# Reading a minibinder interface on 8-oxo-dGTP diphosphatase

The target is an 8-oxo-dGTP diphosphatase from Actinomycetes, or possibly one domain of it.

Target sequence: MAVPAEPFRVAAAVYGILQDRGRVLLIRRSATGYRDGQLSLPAGHLDGGEDAVTGLVRELREELGIEADPQRCRLALLMHSAPEHPGDREYFHLFFAVERWSGEPFIAEPGKCSELCWVEASALPSDLADYVAEGLAAIARGDSLSLRGW

Starting minibinder, 67 residues: PELIWKSPDGGVRIYRRDDGTYVVEYKVPPDLLNQKLVVGLTYEEAKKLAEELVPENDRARAELAAQ

Folding the sequences together gives this model.
Amino acid sequence: MAVPAEPFRVAAAVYGILQDRGRVLLIRRSATGYRDGQLSLPAGHLDGGEDAVTGLVRELREELGIEADPQRCRLALLMHSAPEHPGDREYFHLFFAVERWSGEPFIAEPGKCSELCWVEASALPSDLADYVAEGLAAIARGDSLSLRGW
Amino acid sequence: PELIWKSPDGGVRIYRRDDGTYVVEYKVPPDLLNQKLVVGLTYEEAKKLAEELVPENDRARAELAAQ
């Protein structure tokens, strides 16, 4: 008796867009083995057994020490990325506008992050990870879906 | 890493890592928009650095409030 094939699986990561007075919060990756030295949004993988907003709130607490309001996290963009290299995973990158949080952000994971900075949303730095910059640009255009690397 | 101490406004923080070294996190004058780390410190080095950074942070904060 043949067993049905398993459904294809895609990795999922959630990204938090925090804005304050025209600035967006970025972090600098350090000692993670992936895009180290680049700026990015605070982000992380979903752990399974949690909804996407729950995962986002958990990641923001872990990385920044803040409590995001789960009722004020709005999905702004889904980016479906092809693998960057052979053997890499296909990804859904879920970009959320985080419209309310409590606490002041700080570097809560100093082993994985070397810098936290508020940058002007209208003048994003050149060392921002390229797919993150692409995602933010797509959001600014009003897109809800981005297909990268297909 | 374990938070050991922070300045009252959170502009300077000291952490202890599992390997027994210390980290100082601080907001960068003059605009206090960036936060950076100094790693690989002994406790006495972290304490001395924080003591130097707090007055600089306080001055920057006062100057921003006056603008």
């Amino acid at each position: 008796m043949a067993v049905p094939a398993e459904p294809f699986r895609v990795a999922a990561a959630v990204y938090g867009i925090l804005q304050d007075r025209g600035r967006v919060l970025l972090i600098r990756r350090s000692a993670t083995g992936y895009r180290d030295g680049q700026l990015s949004l605070p982000a992380g993988h979903l752990d399974g057994g949690e909804d996407a907003v729950t995962g986002l709130v958990r990641e923001l607490r872990e990385e920044l020490g803040i409590e995001a309001d789960p009722q004020r996290c709005r999905l702004a963009l889904l980016m479906h990325s092809a693998p960057e290299h052979p053997g890499d995973r296909e990804y859904f990158h879920l970009f959320f506008a985080v419209e309310r949080w409590s606490g002041e952000p700080f570097i809560a994971e100093p082993g994985k992050c070397s810098e936290l900075c508020w940058v002007e949303a209208s003048a994003l730095p050149s060392d921002l990870a390229d797919y993150v910059a692409e995602g933010l640009a797509a959001i600014a255009r009003g897109d809800s879906l981005s297909l990268r690397g297909w | 890493p374990e938070l050991i101490w922070k300045s009252p406004d959170g502009g300077v923080r000291i952490y202890r890592r599992d390997d027994g070294t210390y980290v100082v996190e601080y907001k960068v004058p003059p605009d206090l928009l960036n936060q950076k780390l100094v790693v690989g410190l002994t406790y006495e080095e972290a304490k001395k650095l924080a003591e130097e950074l707090v007055p600089e942070n306080d001055r920057a904060r006062a100057e921003l409030a006056a603008q």

The site on the target comprises a loop stretch from Glu104 to Cys113, the following strand from Ser114 to Trp118, and Arg23 on another strand.

Every structure and binding outcome here is a computed prediction, with no affinity measurement behind it. Each candidate is made from and compared with the current lead, the best design so far, which at first is the starting sequence.

## The face of the binder's sheet

K27S, on the binder's third strand, is predicted to reduce affinity for the target. Serine removes a long, positively charged side chain, but neither this candidate nor the start can be placed reliably on the target, so no contact explains the loss.

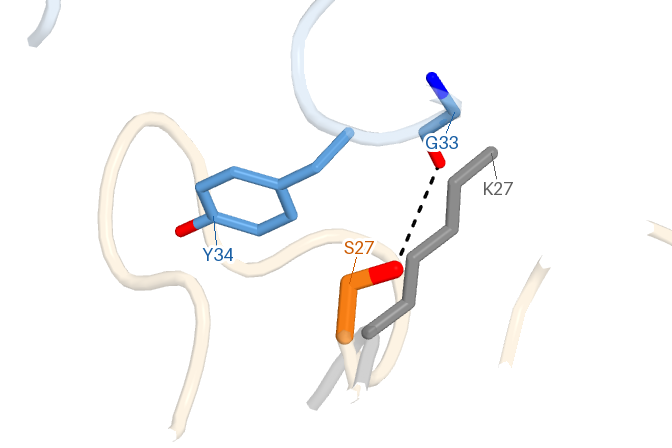
K27S with the old binder overlaid on the new pose, showing the old side chain in gray, the new one in orange, and target Gly33 and Tyr34 in blue. Dashes in these pictures mark polar contacts in a single prediction; the text follows the consensus of the predictions, so the two can differ.

Y15A, on the second strand, shifts predicted binding unfavorably. Removing an aromatic ring could cost packing within the binder or against the target, but the placement is again too uncertain to tell.

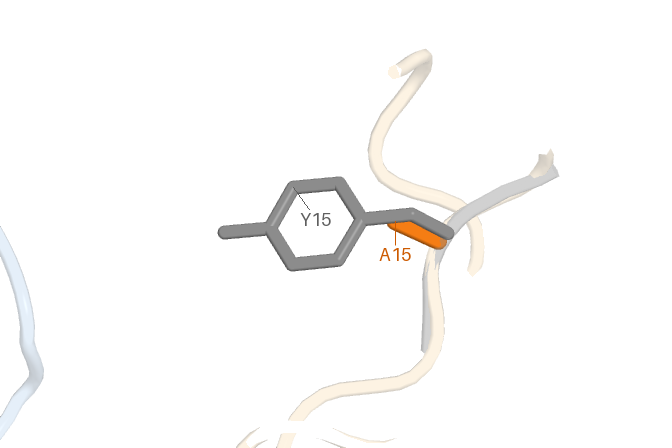
Y15A with the old binder overlaid on the new pose, and no target residue near enough to draw.

For E25V, on the third strand, the computed result is a gain in binding. The binder now takes up a well-defined position, with Val25 against target Ile107. A hydrophobic, strand-favoring valine probably suits that neighbor better than a carboxylate, which is costly to bury. This candidate becomes the current lead.

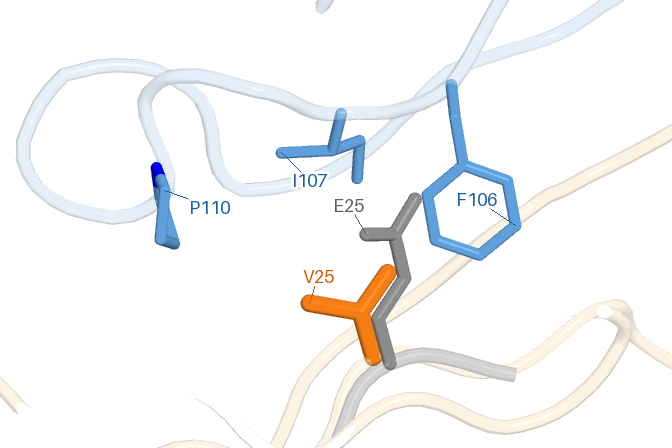
E25V beside target Phe106, Ile107 and Pro110.

## The fourth strand and the loop before it

R17E+Q35H renders the binder less potent in the prediction, and its placement becomes uncertain. Binder Arg17, on the second strand, only grazes target Pro110 and Gly111. Binder Gln35, on the fourth, hydrogen-bonds to the backbone of target Pro105 and Ile107, lies against Phe106, Ile107 and Leu116, and pairs its own backbone with that of Leu116. Disturbing this network seems the likelier cause, though neither mutation is tested alone.

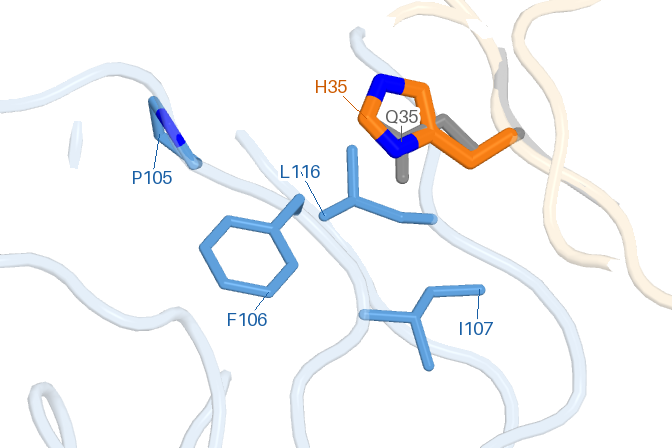
Q35H among target Pro105, Phe106, Ile107 and Leu116.

K36N, on the fourth strand, is predicted to reduce affinity sharply. Binder Lys36 rests against target Glu115, whereas the variant has no dependable placement. Asparagine is shorter, neutral and less suited to strands, so it may sacrifice both charge complementarity and local structure.

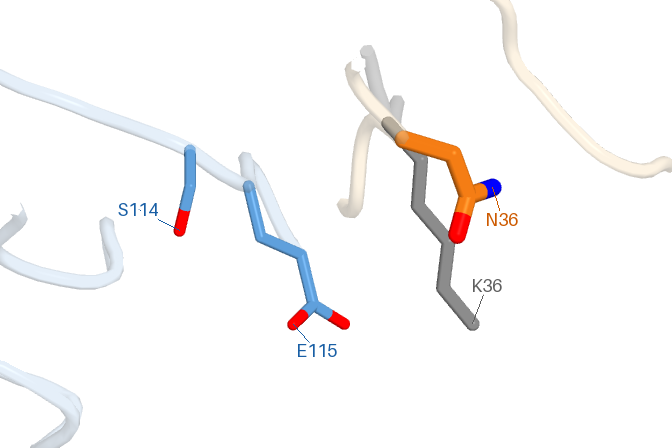
K36N overlaid on the earlier design's pose, near target Ser114 and Glu115.

L33F, placed in the current lead, shifts modelled binding unfavorably. Binder Leu33 sits in a loop against target Arg23 and Trp118. With phenylalanine the complex is poorly defined, perhaps because the larger, rigid ring is hard to accommodate there.

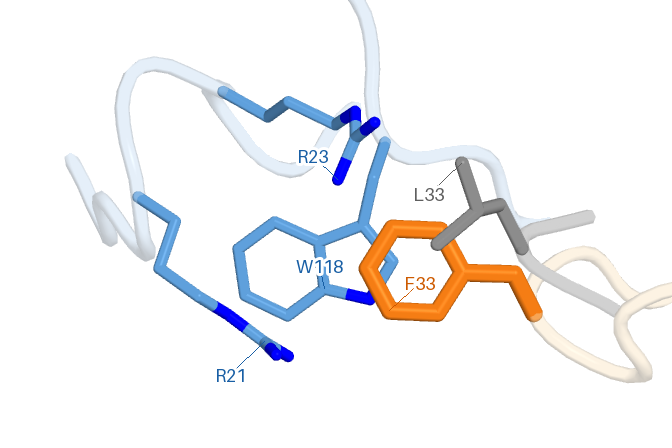
L33F near target Arg21, Arg23 and Trp118.

For Q35T, the predicted result is a large loss of binding, with no trustworthy pose. Threonine is polar, but probably too short to reach the backbone of target Pro105 and Ile107 as the glutamine amide does.

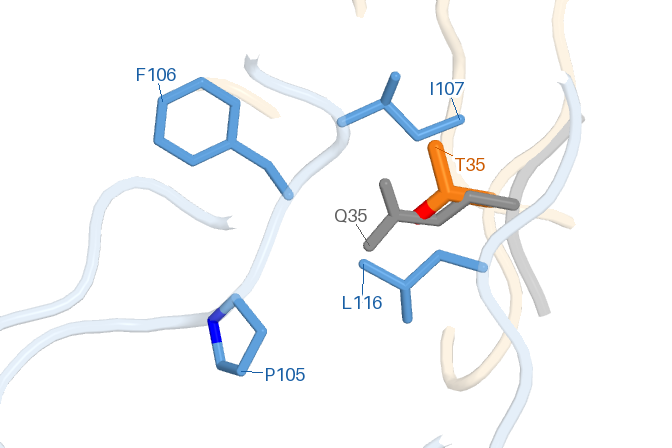
Q35T with target Pro105, Phe106, Ile107 and Leu116.

L33T+Q35W is expected to render the binder less potent. Binder Trp35 keeps glutamine's packing partners and its bonds to target Pro105 and Leu116, but loses the hydrogen bond to Ile107. Binder Thr33 only skims target Arg23, Leu116 and Trp118. Elsewhere, binder Tyr15 loses its hydrogen bond to the target's Ile107 backbone, while binder Leu37 gains a backbone bond with target Ser114. That gain apparently falls short of offsetting the losses.

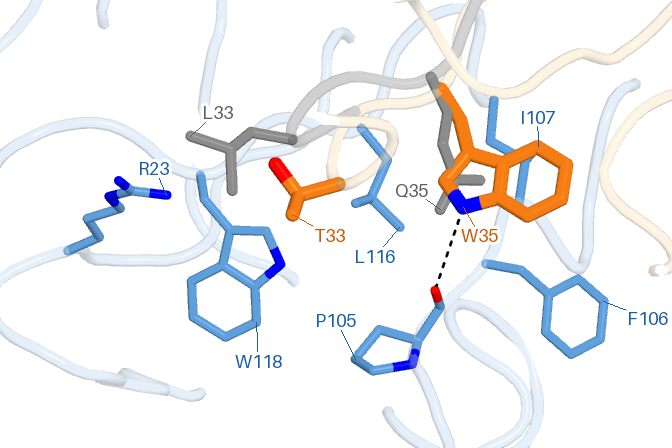
L33T+Q35W with target Arg23, Pro105, Phe106, Ile107, Leu116 and Trp118.

Q35V+L37T is predicted to reduce affinity greatly, leaving the binder's position unresolved. Valine removes the amide at position 35, while threonine puts a hydroxyl where binder Leu37, further along the strand, meets target Ile107, Pro110 and Ser114. Either change could contribute.

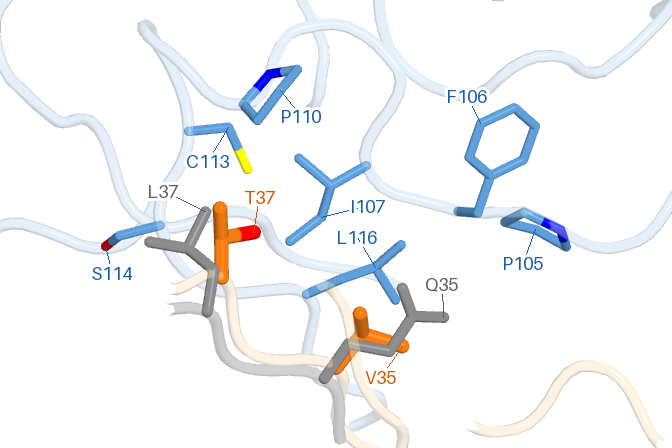
Q35V+L37T with target residues including Pro105, Ile107, Pro110 and Ser114.

L37Y shifts computed binding very unfavorably. Leucine's contacts with target Ile107, Pro110 and Ser114 give way to an uncertain arrangement, suggesting that this space cannot hold a bulky phenol ring.

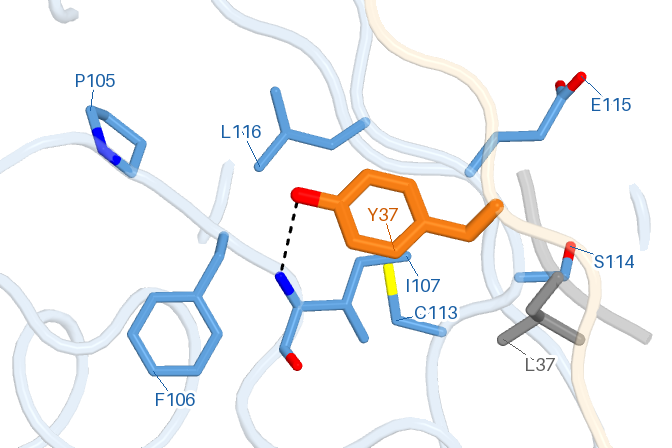
L37Y with target residues including Ile107, Cys113, Ser114 and Leu116.

For Q35F, the modelled result is a large loss of binding, again without a reliable placement. Phenylalanine offers hydrophobic surface, but its ring cannot replace glutamine's hydrogen bonds to the target backbone, which plausibly accounts for the loss.

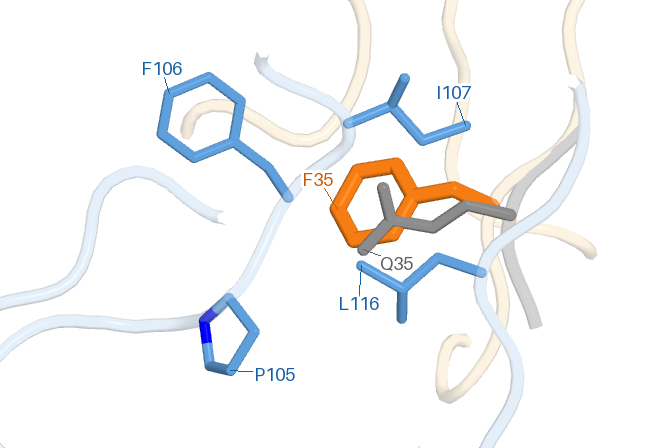
Q35F beside target Pro105, Phe106, Ile107 and Leu116.

N34I+Q35L renders the binder less potent in the model, and the pose is doubtful. Binder Asn34, in the loop, contacts target Cys117 in the current lead. Both mutations trade an amide for a hydrocarbon, so the result fits a preference for Gln35 without isolating it.

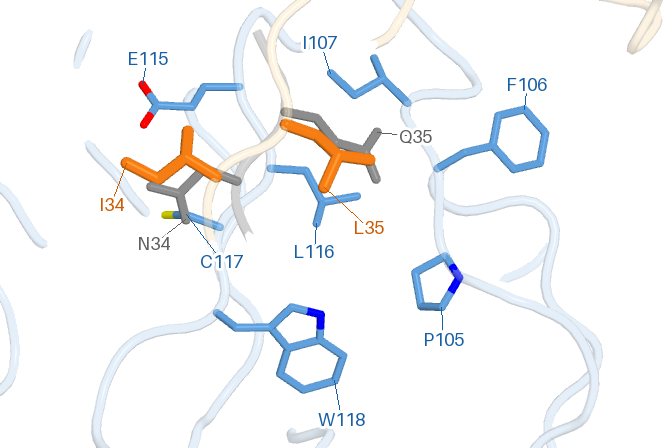
N34I+Q35L with target residues including Ile107, Leu116, Cys117 and Trp118.

L33S is predicted to roughly preserve affinity. Serine only brushes target Arg23, Leu116 and Trp118, so leucine's closer contact with Arg23 and Trp118 seems dispensable. This also hints that Q35W is the costlier half of L33T+Q35W. The current lead still carries E25V alone.

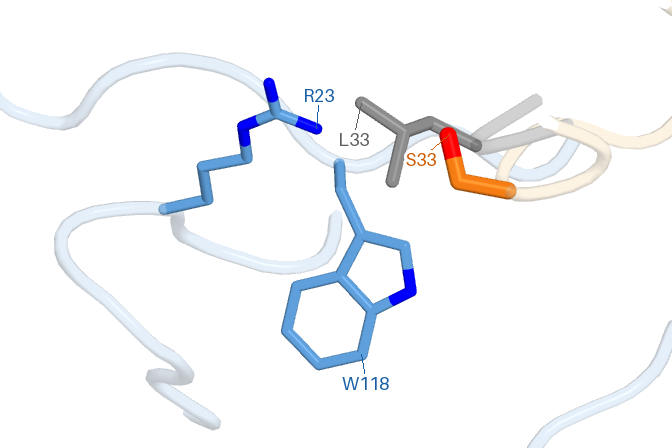
L33S beside target Arg23 and Trp118.

## Around the target's Pro110

Y15F shifts predicted binding favorably. Binder Phe15 keeps the ring contact with target Pro110 but gives up tyrosine's hydrogen bond to the Ile107 backbone. The contacts alone do not explain the gain, though the hydroxyl may cost more to strip of water than its bond repays. Y15F joins E25V in the current lead.

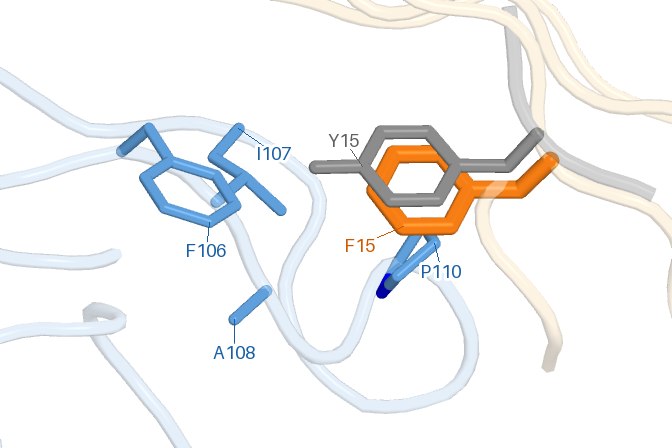
Y15F with target Phe106, Ile107, Ala108 and Pro110.

For P1V, at the binder's amino terminus, computed binding is about level with the current lead. Proline and valine both lie against target Pro110 and presumably offer similar nonpolar surface. The mutation is not carried forward.

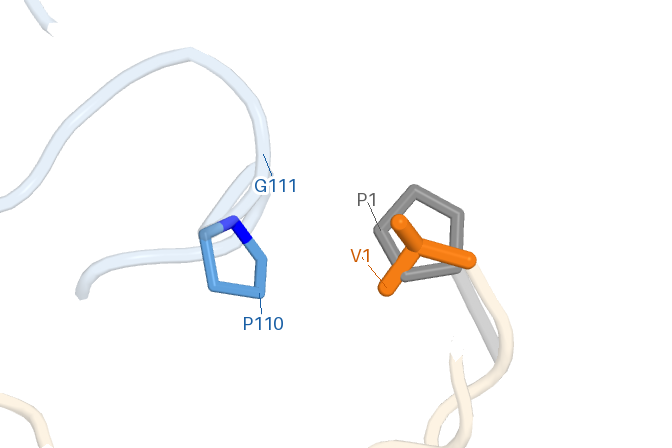
P1V near target Pro110 and Gly111.

V23A+L37A is predicted to render the binder far more potent. On the third strand, binder Ala23 settles against target Pro110, which valine hardly contacts. Binder Ala37 keeps leucine's contacts with target Pro110 and Ser114, and adds contact with Ile107 and a backbone hydrogen bond with Ser114. Binder Phe15 now also reaches target Phe106 and Ala108, and binder Val25 reaches Pro110. Smaller side chains appear to let the whole sheet sit closer, although neither mutation can be credited separately. Both are kept.

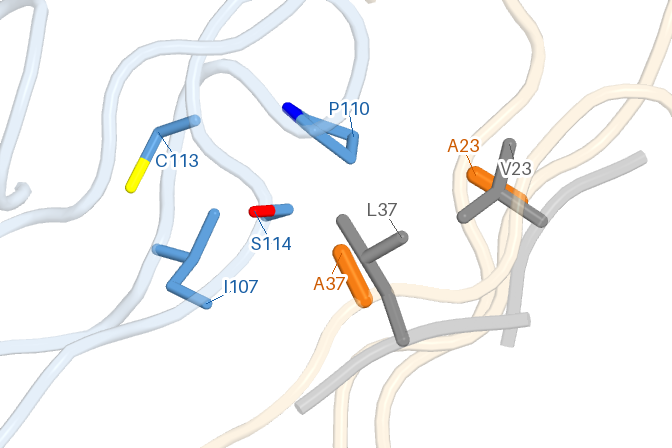
V23A+L37A with target Ile107, Pro110, Cys113 and Ser114.

## The interface as a whole

The best design of the series is Y15F+V23A+E25V+L37A, predicted to bind far better than the start, with a confidently modelled interface.

Final sequence: PELIWKSPDGGVRIFRRDDGTYAVVYKVPPDLLNQKAVVGLTYEEAKKLAEELVPENDRARAELAAQ

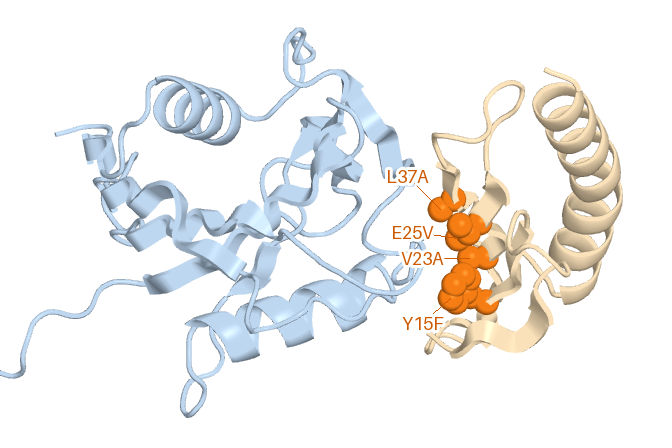
The final complex, with the target in pale blue, the binder in pale orange, and side chains that differ from the start as orange spheres.

The predictions favor a close-fitting, nonpolar sheet face against target Phe106, Ile107 and Pro110. On the binder, that means phenylalanine at 15, valine at 25, and alanines together at 23 and 37. They disfavor glutamate at 25, tyrosine at 37 and, at least in the starting design, alanine at 15.

They also favor hydrogen bonds to the target's backbone. Binder positions 35 and 37 pair with target Leu116 and Ser114, while the Gln35 side chain reaches Pro105 and Ile107. Every candidate that replaces this glutamine fares worse, whether the substitute is polar, aliphatic or aromatic.

At the margins, the predictions favor keeping binder Lys27, which forms a salt bridge with target Glu104 in the final model, and Lys36, although its earlier contact with target Glu115 is not seen there. Binder Arg13 meets target Phe106, and binder Asn34 bonds to the backbone of target Trp118, but neither is tested alone. Binder position 1 tolerates valine, and position 33 accepts leucine or serine, though phenylalanine there is predicted to weaken binding.